# Mutating a Minibinder Against FliJ

The target is the bacterial flagellar protein FliJ.

Target sequence: MKRFSFRLGSMLDYRRYLEKRAQRDLGNAQNEQARRKKVAEELGDKREDISKECSDETFRGIDVPSYHLYTSFLRILNQDLEKAHMSLKQGEEKIRAHEAVLKRKSIEKKSLEILKELQFKEYKLTRERAEQKAIDELVIMRRGYKA

Starting binder: NKRKEKLEELIEMLDDQIVAAKEFIEELENSEPSERTEILIRALRDILKELKEMKYVAEIKYNQ

Every structure and outcome here is a computed prediction, untested by experiment.

## 1. Lysine in place of Gln17

Gln17, on the binder's first helix, rests against the target's Leu8. Could lysine here weaken the predicted interaction?

Result: Yes, greatly. No reliable complex emerges, perhaps because a positive charge is poorly tolerated beside greasy Leu8.

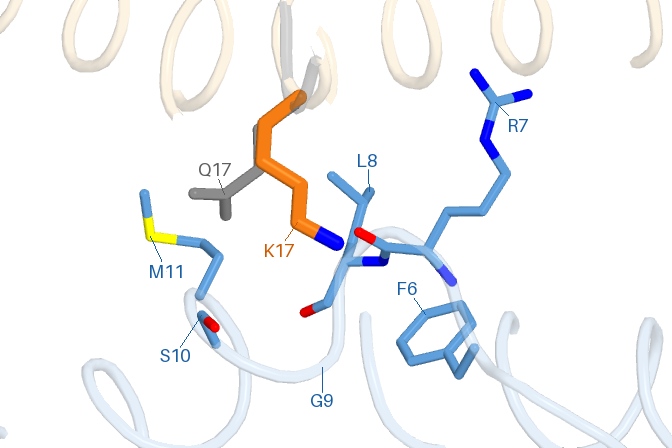
Lysine in place of Gln17, overlaid on the earlier pose near target residues Phe6 to Met11, with the old side chain gray, the new orange and the target blue. Here and below, any dashes link polar atoms that lie close in one sampled model; the text counts only contacts that most of the models share.

## 2. Isoleucine in place of Leu40

Leu40, on the binder's second helix, touches the target's Ser111 and Ile114. With isoleucine, is predicted binding stronger or weaker?

Result: Neither; about equal. Isoleucine keeps both contacts, as suits a similarly sized hydrophobic residue, and binder Ala20 picks up target Leu8. Leucine stays.

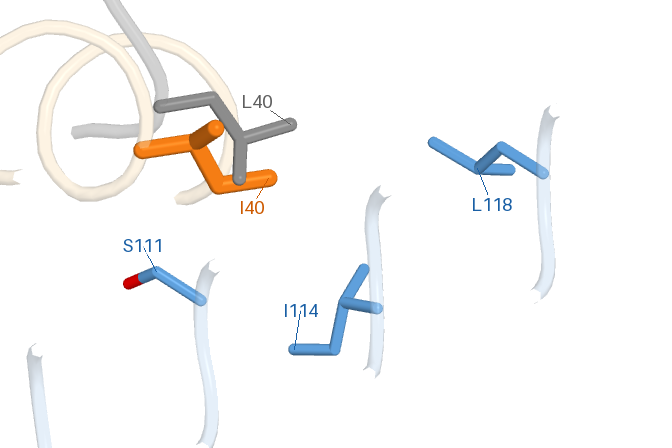
Isoleucine in place of Leu40, with target Ser111, Ile114 and Leu118.

## 3. Glutamine in place of Glu27, threonine in place of Ile47

The binder's Glu27, on the first helix, grazes target Gln119, while its Ile47, on the second, lies against Met11 and Leu112. Does this mutant stick better in the model?

Result: Yes, predicted binding improves, and both mutations carry forward. Gln27 hydrogen-bonds to target Glu122, and Thr47 to target Arg15. Binder Glu50 gains contact with Met11, while Leu51 loses it and Leu40 leaves Ser111. The new hydrogen bonds may help, as may removing a negative charge near Glu122, but neither mutation can be credited alone.

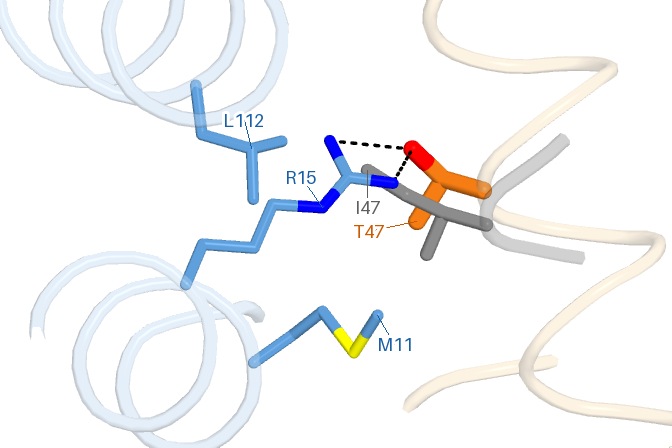
Threonine in place of Ile47, with target Met11, Arg15 and Leu112.

## 4. Isoleucine in place of Met13, tryptophan in place of Thr47

Met13, on the binder's first helix, brushes target Ser10, and Thr47 hydrogen-bonds to Arg15. Does predicted binding go up, down or stay flat?

Result: Far down, with no dependable complex. Tryptophan may be too bulky for threonine's spot, though isoleucine could also be responsible.

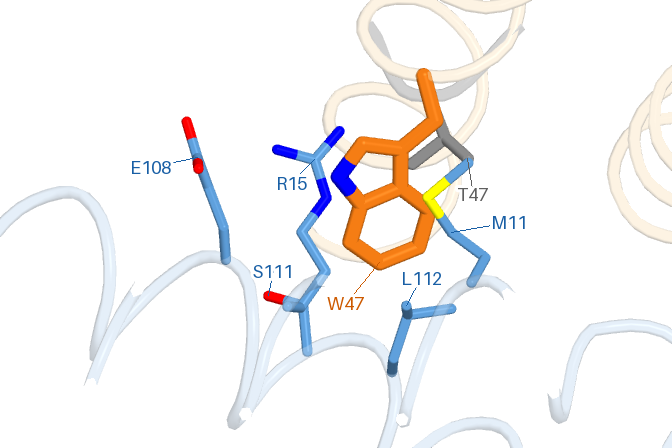
Tryptophan in place of Thr47, with target Met11, Arg15, Glu108, Ser111 and Leu112.

## 5. Phenylalanine in place of Leu40

In the best design so far, Leu40 touches target Ile114. Could phenylalanine weaken the modelled interaction?

Result: Yes, severely, and the binder's placement becomes uncertain. Since leucine and isoleucine both fit, the larger, rigid ring probably crowds the site.

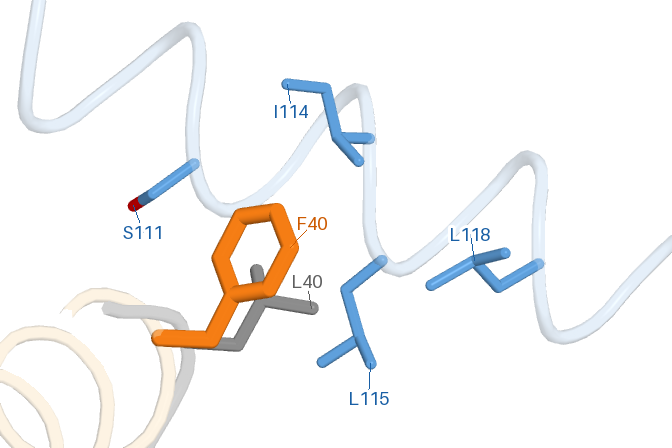
Phenylalanine in place of Leu40, with target Ser111, Ile114, Leu115 and Leu118.

## 6. Glutamine in place of Ala20, tryptophan in place of Leu44

Ala20, on the binder's first helix, sits against target Arg7, and Leu44, on the second, against Leu115. Is this mutant's expected binding stronger or weaker?

Result: Much weaker, with no convincing arrangement of the two chains. Both side chains grow, so crowding at either site is plausible.

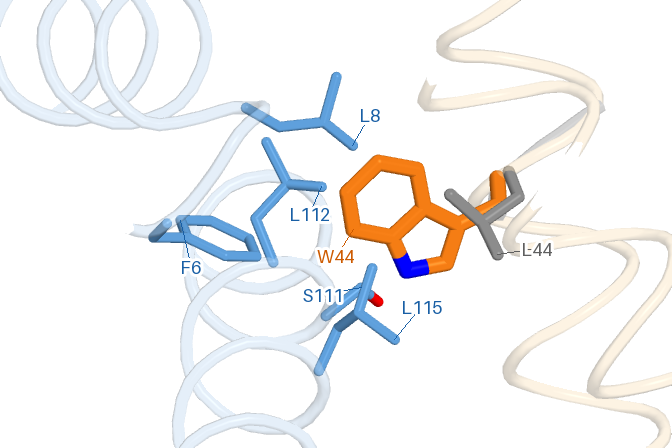
Tryptophan in place of Leu44, overlaid on the earlier pose, with target Phe6, Leu8, Ser111, Leu112 and Leu115.

## 7. Threonine in place of Gln17

Besides touching target Leu8, Gln17 now hydrogen-bonds to the backbone of Met11. Is threonine predicted to make the binder hold on better?

Result: No, far worse, and no trustworthy complex forms. Threonine is probably too short to reach these partners, and its branching suits helices poorly. Together with lysine, this suggests the site needs length without charge.

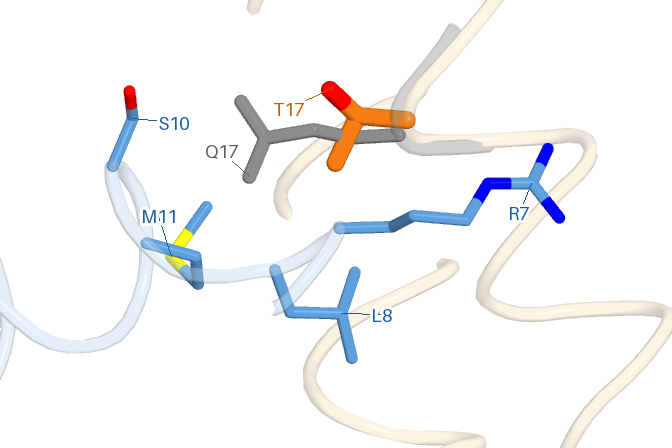
Threonine in place of Gln17, with target Arg7, Leu8, Ser10 and Met11.

## 8. Tyrosine in place of Glu50

Glu50, on the binder's second helix, leans on target Met11 and forms a salt bridge with Arg15. Up, down or flat: where does computed binding go with tyrosine?

Result: Sharply down, leaving the docking unresolved. Neutral tyrosine cannot keep the salt bridge, which likely helps anchor this helix.

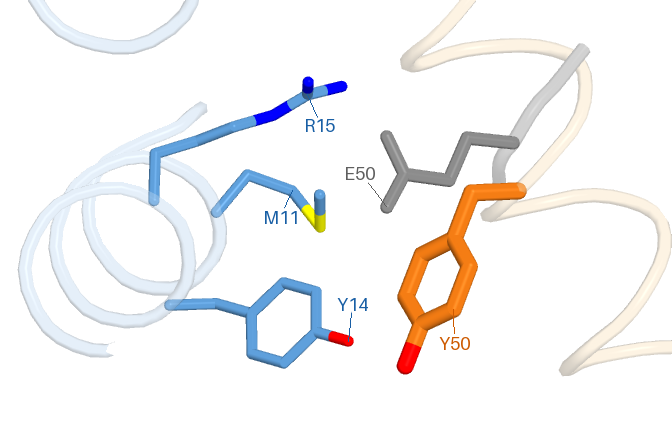
Tyrosine in place of Glu50, with target Met11, Tyr14 and Arg15.

## 9. Lysine in place of Gln27

The binder's Gln27 hydrogen-bonds to target Glu122. Could lysine weaken the predicted interaction?

Result: Unlikely; it should stay similar. Lys27 forms a salt bridge with Glu122. Elsewhere, binder Gln17 hydrogen-bonds to the backbone of Arg7, Ala20 touches Leu8, and Leu51 regains Met11. These additions bring no clear benefit, and the charge pair may be worth little more than the hydrogen bond it replaces. Glutamine stays.

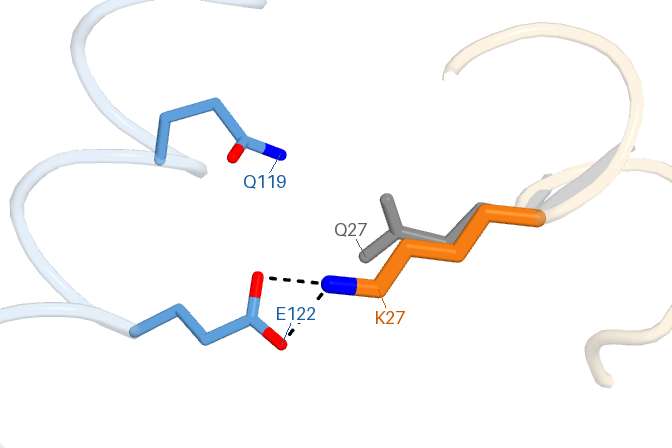
Lysine in place of Gln27, with target Gln119 and Glu122.

## 10. Aspartate in place of Thr47

The binder's Thr47 hydrogen-bonds to target Arg15. With aspartate, should modelled binding be stronger or weaker?

Result: Much weaker, with no credible complex, although aspartate might seem a natural partner for arginine. Isoleucine here touched Met11 and Leu112, so the spot may be too hydrophobic for a charge.

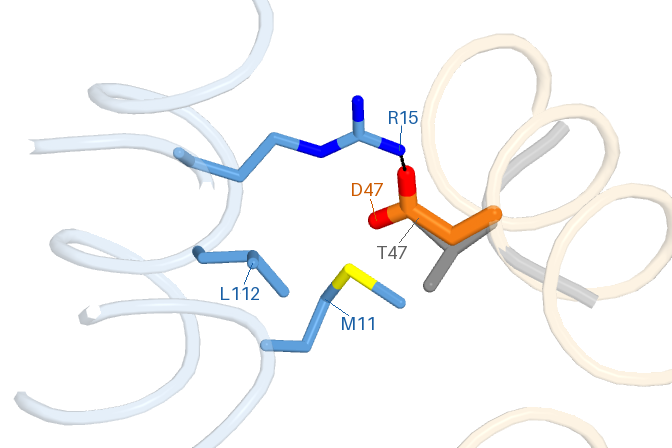
Aspartate in place of Thr47, with target Met11, Arg15 and Leu112.

## 11. Leucine in place of Glu23

Glu23, on the binder's first helix, forms a salt bridge with target Arg7. Does leucine improve the predicted grip?

Result: No, it makes it far worse, and the binder has no clear position. Leucine offers arginine no countercharge, suggesting that this pair helps hold the target's loop.

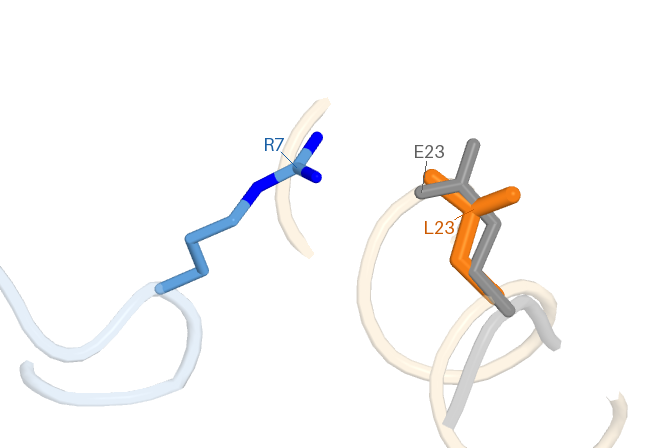
Leucine in place of Glu23, with target Arg7.

## 12. Methionine in place of Gln17

The binder's Gln17 contacts target Leu8 and hydrogen-bonds to the Met11 backbone. With methionine, is expected binding up, down or flat?

Result: Up, and this mutant becomes the best design so far. Met17 gives up the hydrogen bond but nestles against Leu8, Ser10 and Met11. Long like glutamine and uncharged unlike lysine, it probably suits this greasy patch better than either, with reach that threonine lacks.

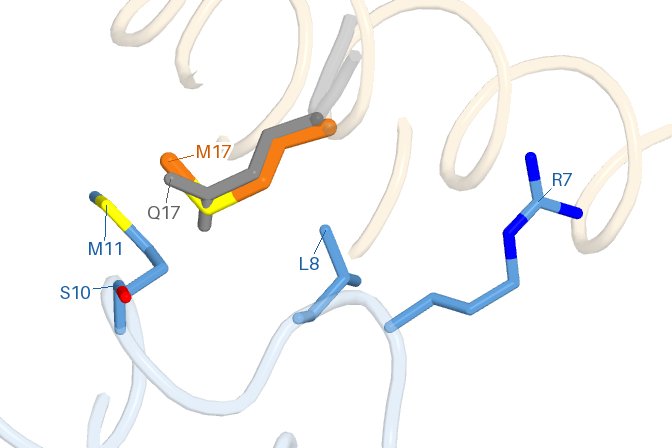
Methionine in place of Gln17, with target Arg7, Leu8, Ser10 and Met11.

## 13. Leucine in place of Phe24

Phe24, on the binder's first helix, sits among the target's Phe6, Leu8, Leu115 and Gln119. Could leucine weaken the computed interaction?

Result: Yes, it likely does. Leu24 retains only Gln119. The ring apparently bridges the target's loop and helix, a gap that leucine is too small to fill.

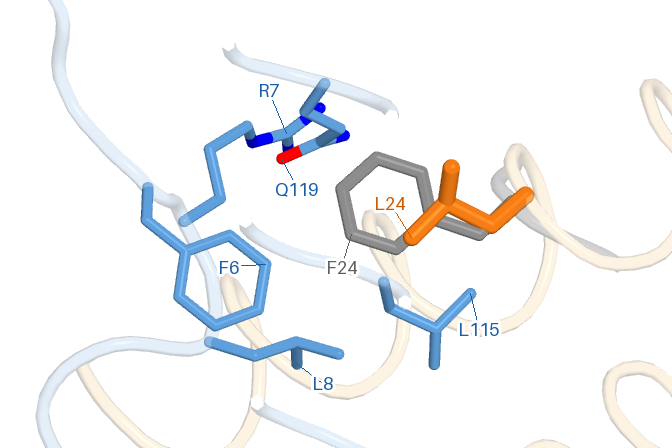
Leucine in place of Phe24, with target Phe6, Arg7, Leu8, Leu115 and Gln119.

## 14. Aspartate in place of Phe24, arginine in place of Glu50

The binder's Phe24 fills that largely hydrophobic site, while Glu50 touches target Met11 and pairs with Arg15. Is this mutant predicted to bind more strongly or more weakly?

Result: Far more weakly, with no reliable complex. Aspartate would put a charge among greasy residues, and arginine would face another positive charge. Either could explain the loss.

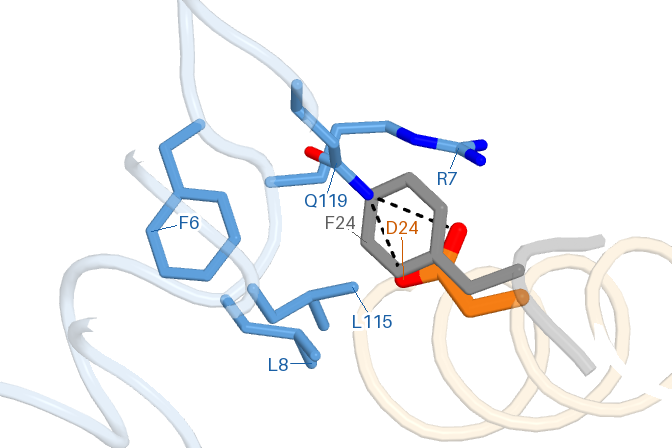
Aspartate in place of Phe24, with target Phe6, Arg7, Leu8, Leu115 and Gln119.

## 15. Histidine in place of Met13

The binder's Met13 now rests on target Ser10. Does histidine make it stick better in the model?

Result: No, predicted binding stays roughly where it was. His13 keeps the contact and adds a hydrogen bond to Ser10, but binder Met17 loses touch with Met11, and Thr47 no longer presses against Arg15. Gains and losses may cancel. Methionine stays.

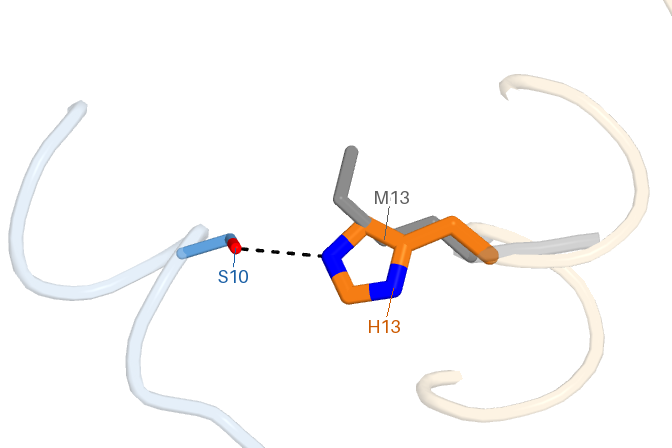
Histidine in place of Met13, with target Ser10.

## 16. Tyrosine in place of Leu28

Leu28, on the binder's first helix, has no consistent contact with the target. Up, down or flat: what does tyrosine do to predicted binding?

Result: Up, and the mutation is kept. Tyr28 lies against target Leu115 and hydrogen-bonds to Gln119, as binder Gln27 now does too. Binder Leu40 shifts from Ile114 to Leu115, Leu44 loses Leu115, and Glu50 comes near the like-charged Glu108. Tyrosine's reach, with both a ring and a hydroxyl to offer, probably outweighs these costs.

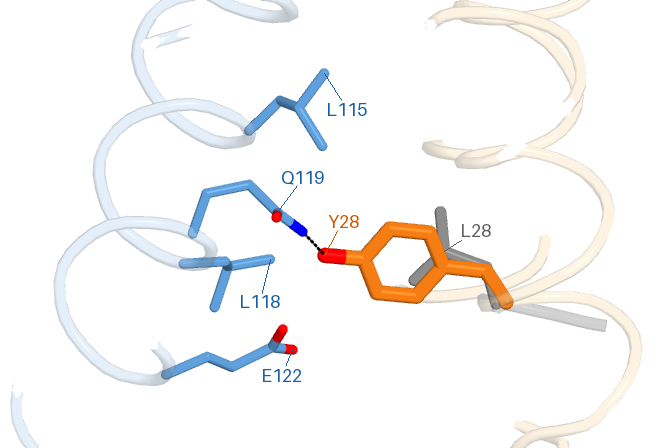
Tyrosine in place of Leu28, with target Leu115, Leu118, Gln119 and Glu122.

## What FliJ wants from a binder

The best design overall carries Met17, Gln27, Tyr28 and Thr47. It has a confidently modelled interface and is predicted to bind far better than the starting binder.

Final sequence: NKRKEKLEELIEMLDDMIVAAKEFIEQYENSEPSERTEILIRALRDTLKELKEMKYVAEIKYNQ

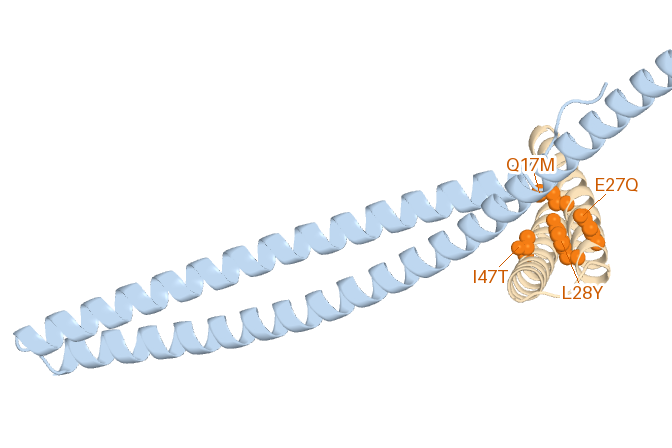
The final complex, with the target pale blue, the binder pale orange and the mutated side chains as orange spheres.

The predictions favor a hydrophobic center on the binder's first helix: a long, uncharged residue at 17 against target Leu8 and Met11, phenylalanine at 24 between Phe6, Leu8 and Leu115, and tyrosine at 28 reaching Leu115 and Gln119. On the second helix, position 40 suits leucine or isoleucine, while Leu51 and Met54 cover target Met11.

Around that center, they favor glutamates at binder positions 23 and 50, paired with target Arg7 and Arg15. Glutamine or lysine at 27 serves Glu122, and threonine at 47 meets Arg15, though its benefit appears only jointly with Gln27. Position 13 accepts methionine or histidine.

They disfavor removing either salt bridge, shrinking Phe24, and placing lysine or threonine at 17, aspartate at 47 or phenylalanine at 40. Larger residues at 20, 44 and 47 also look risky, although that evidence comes only from double mutants.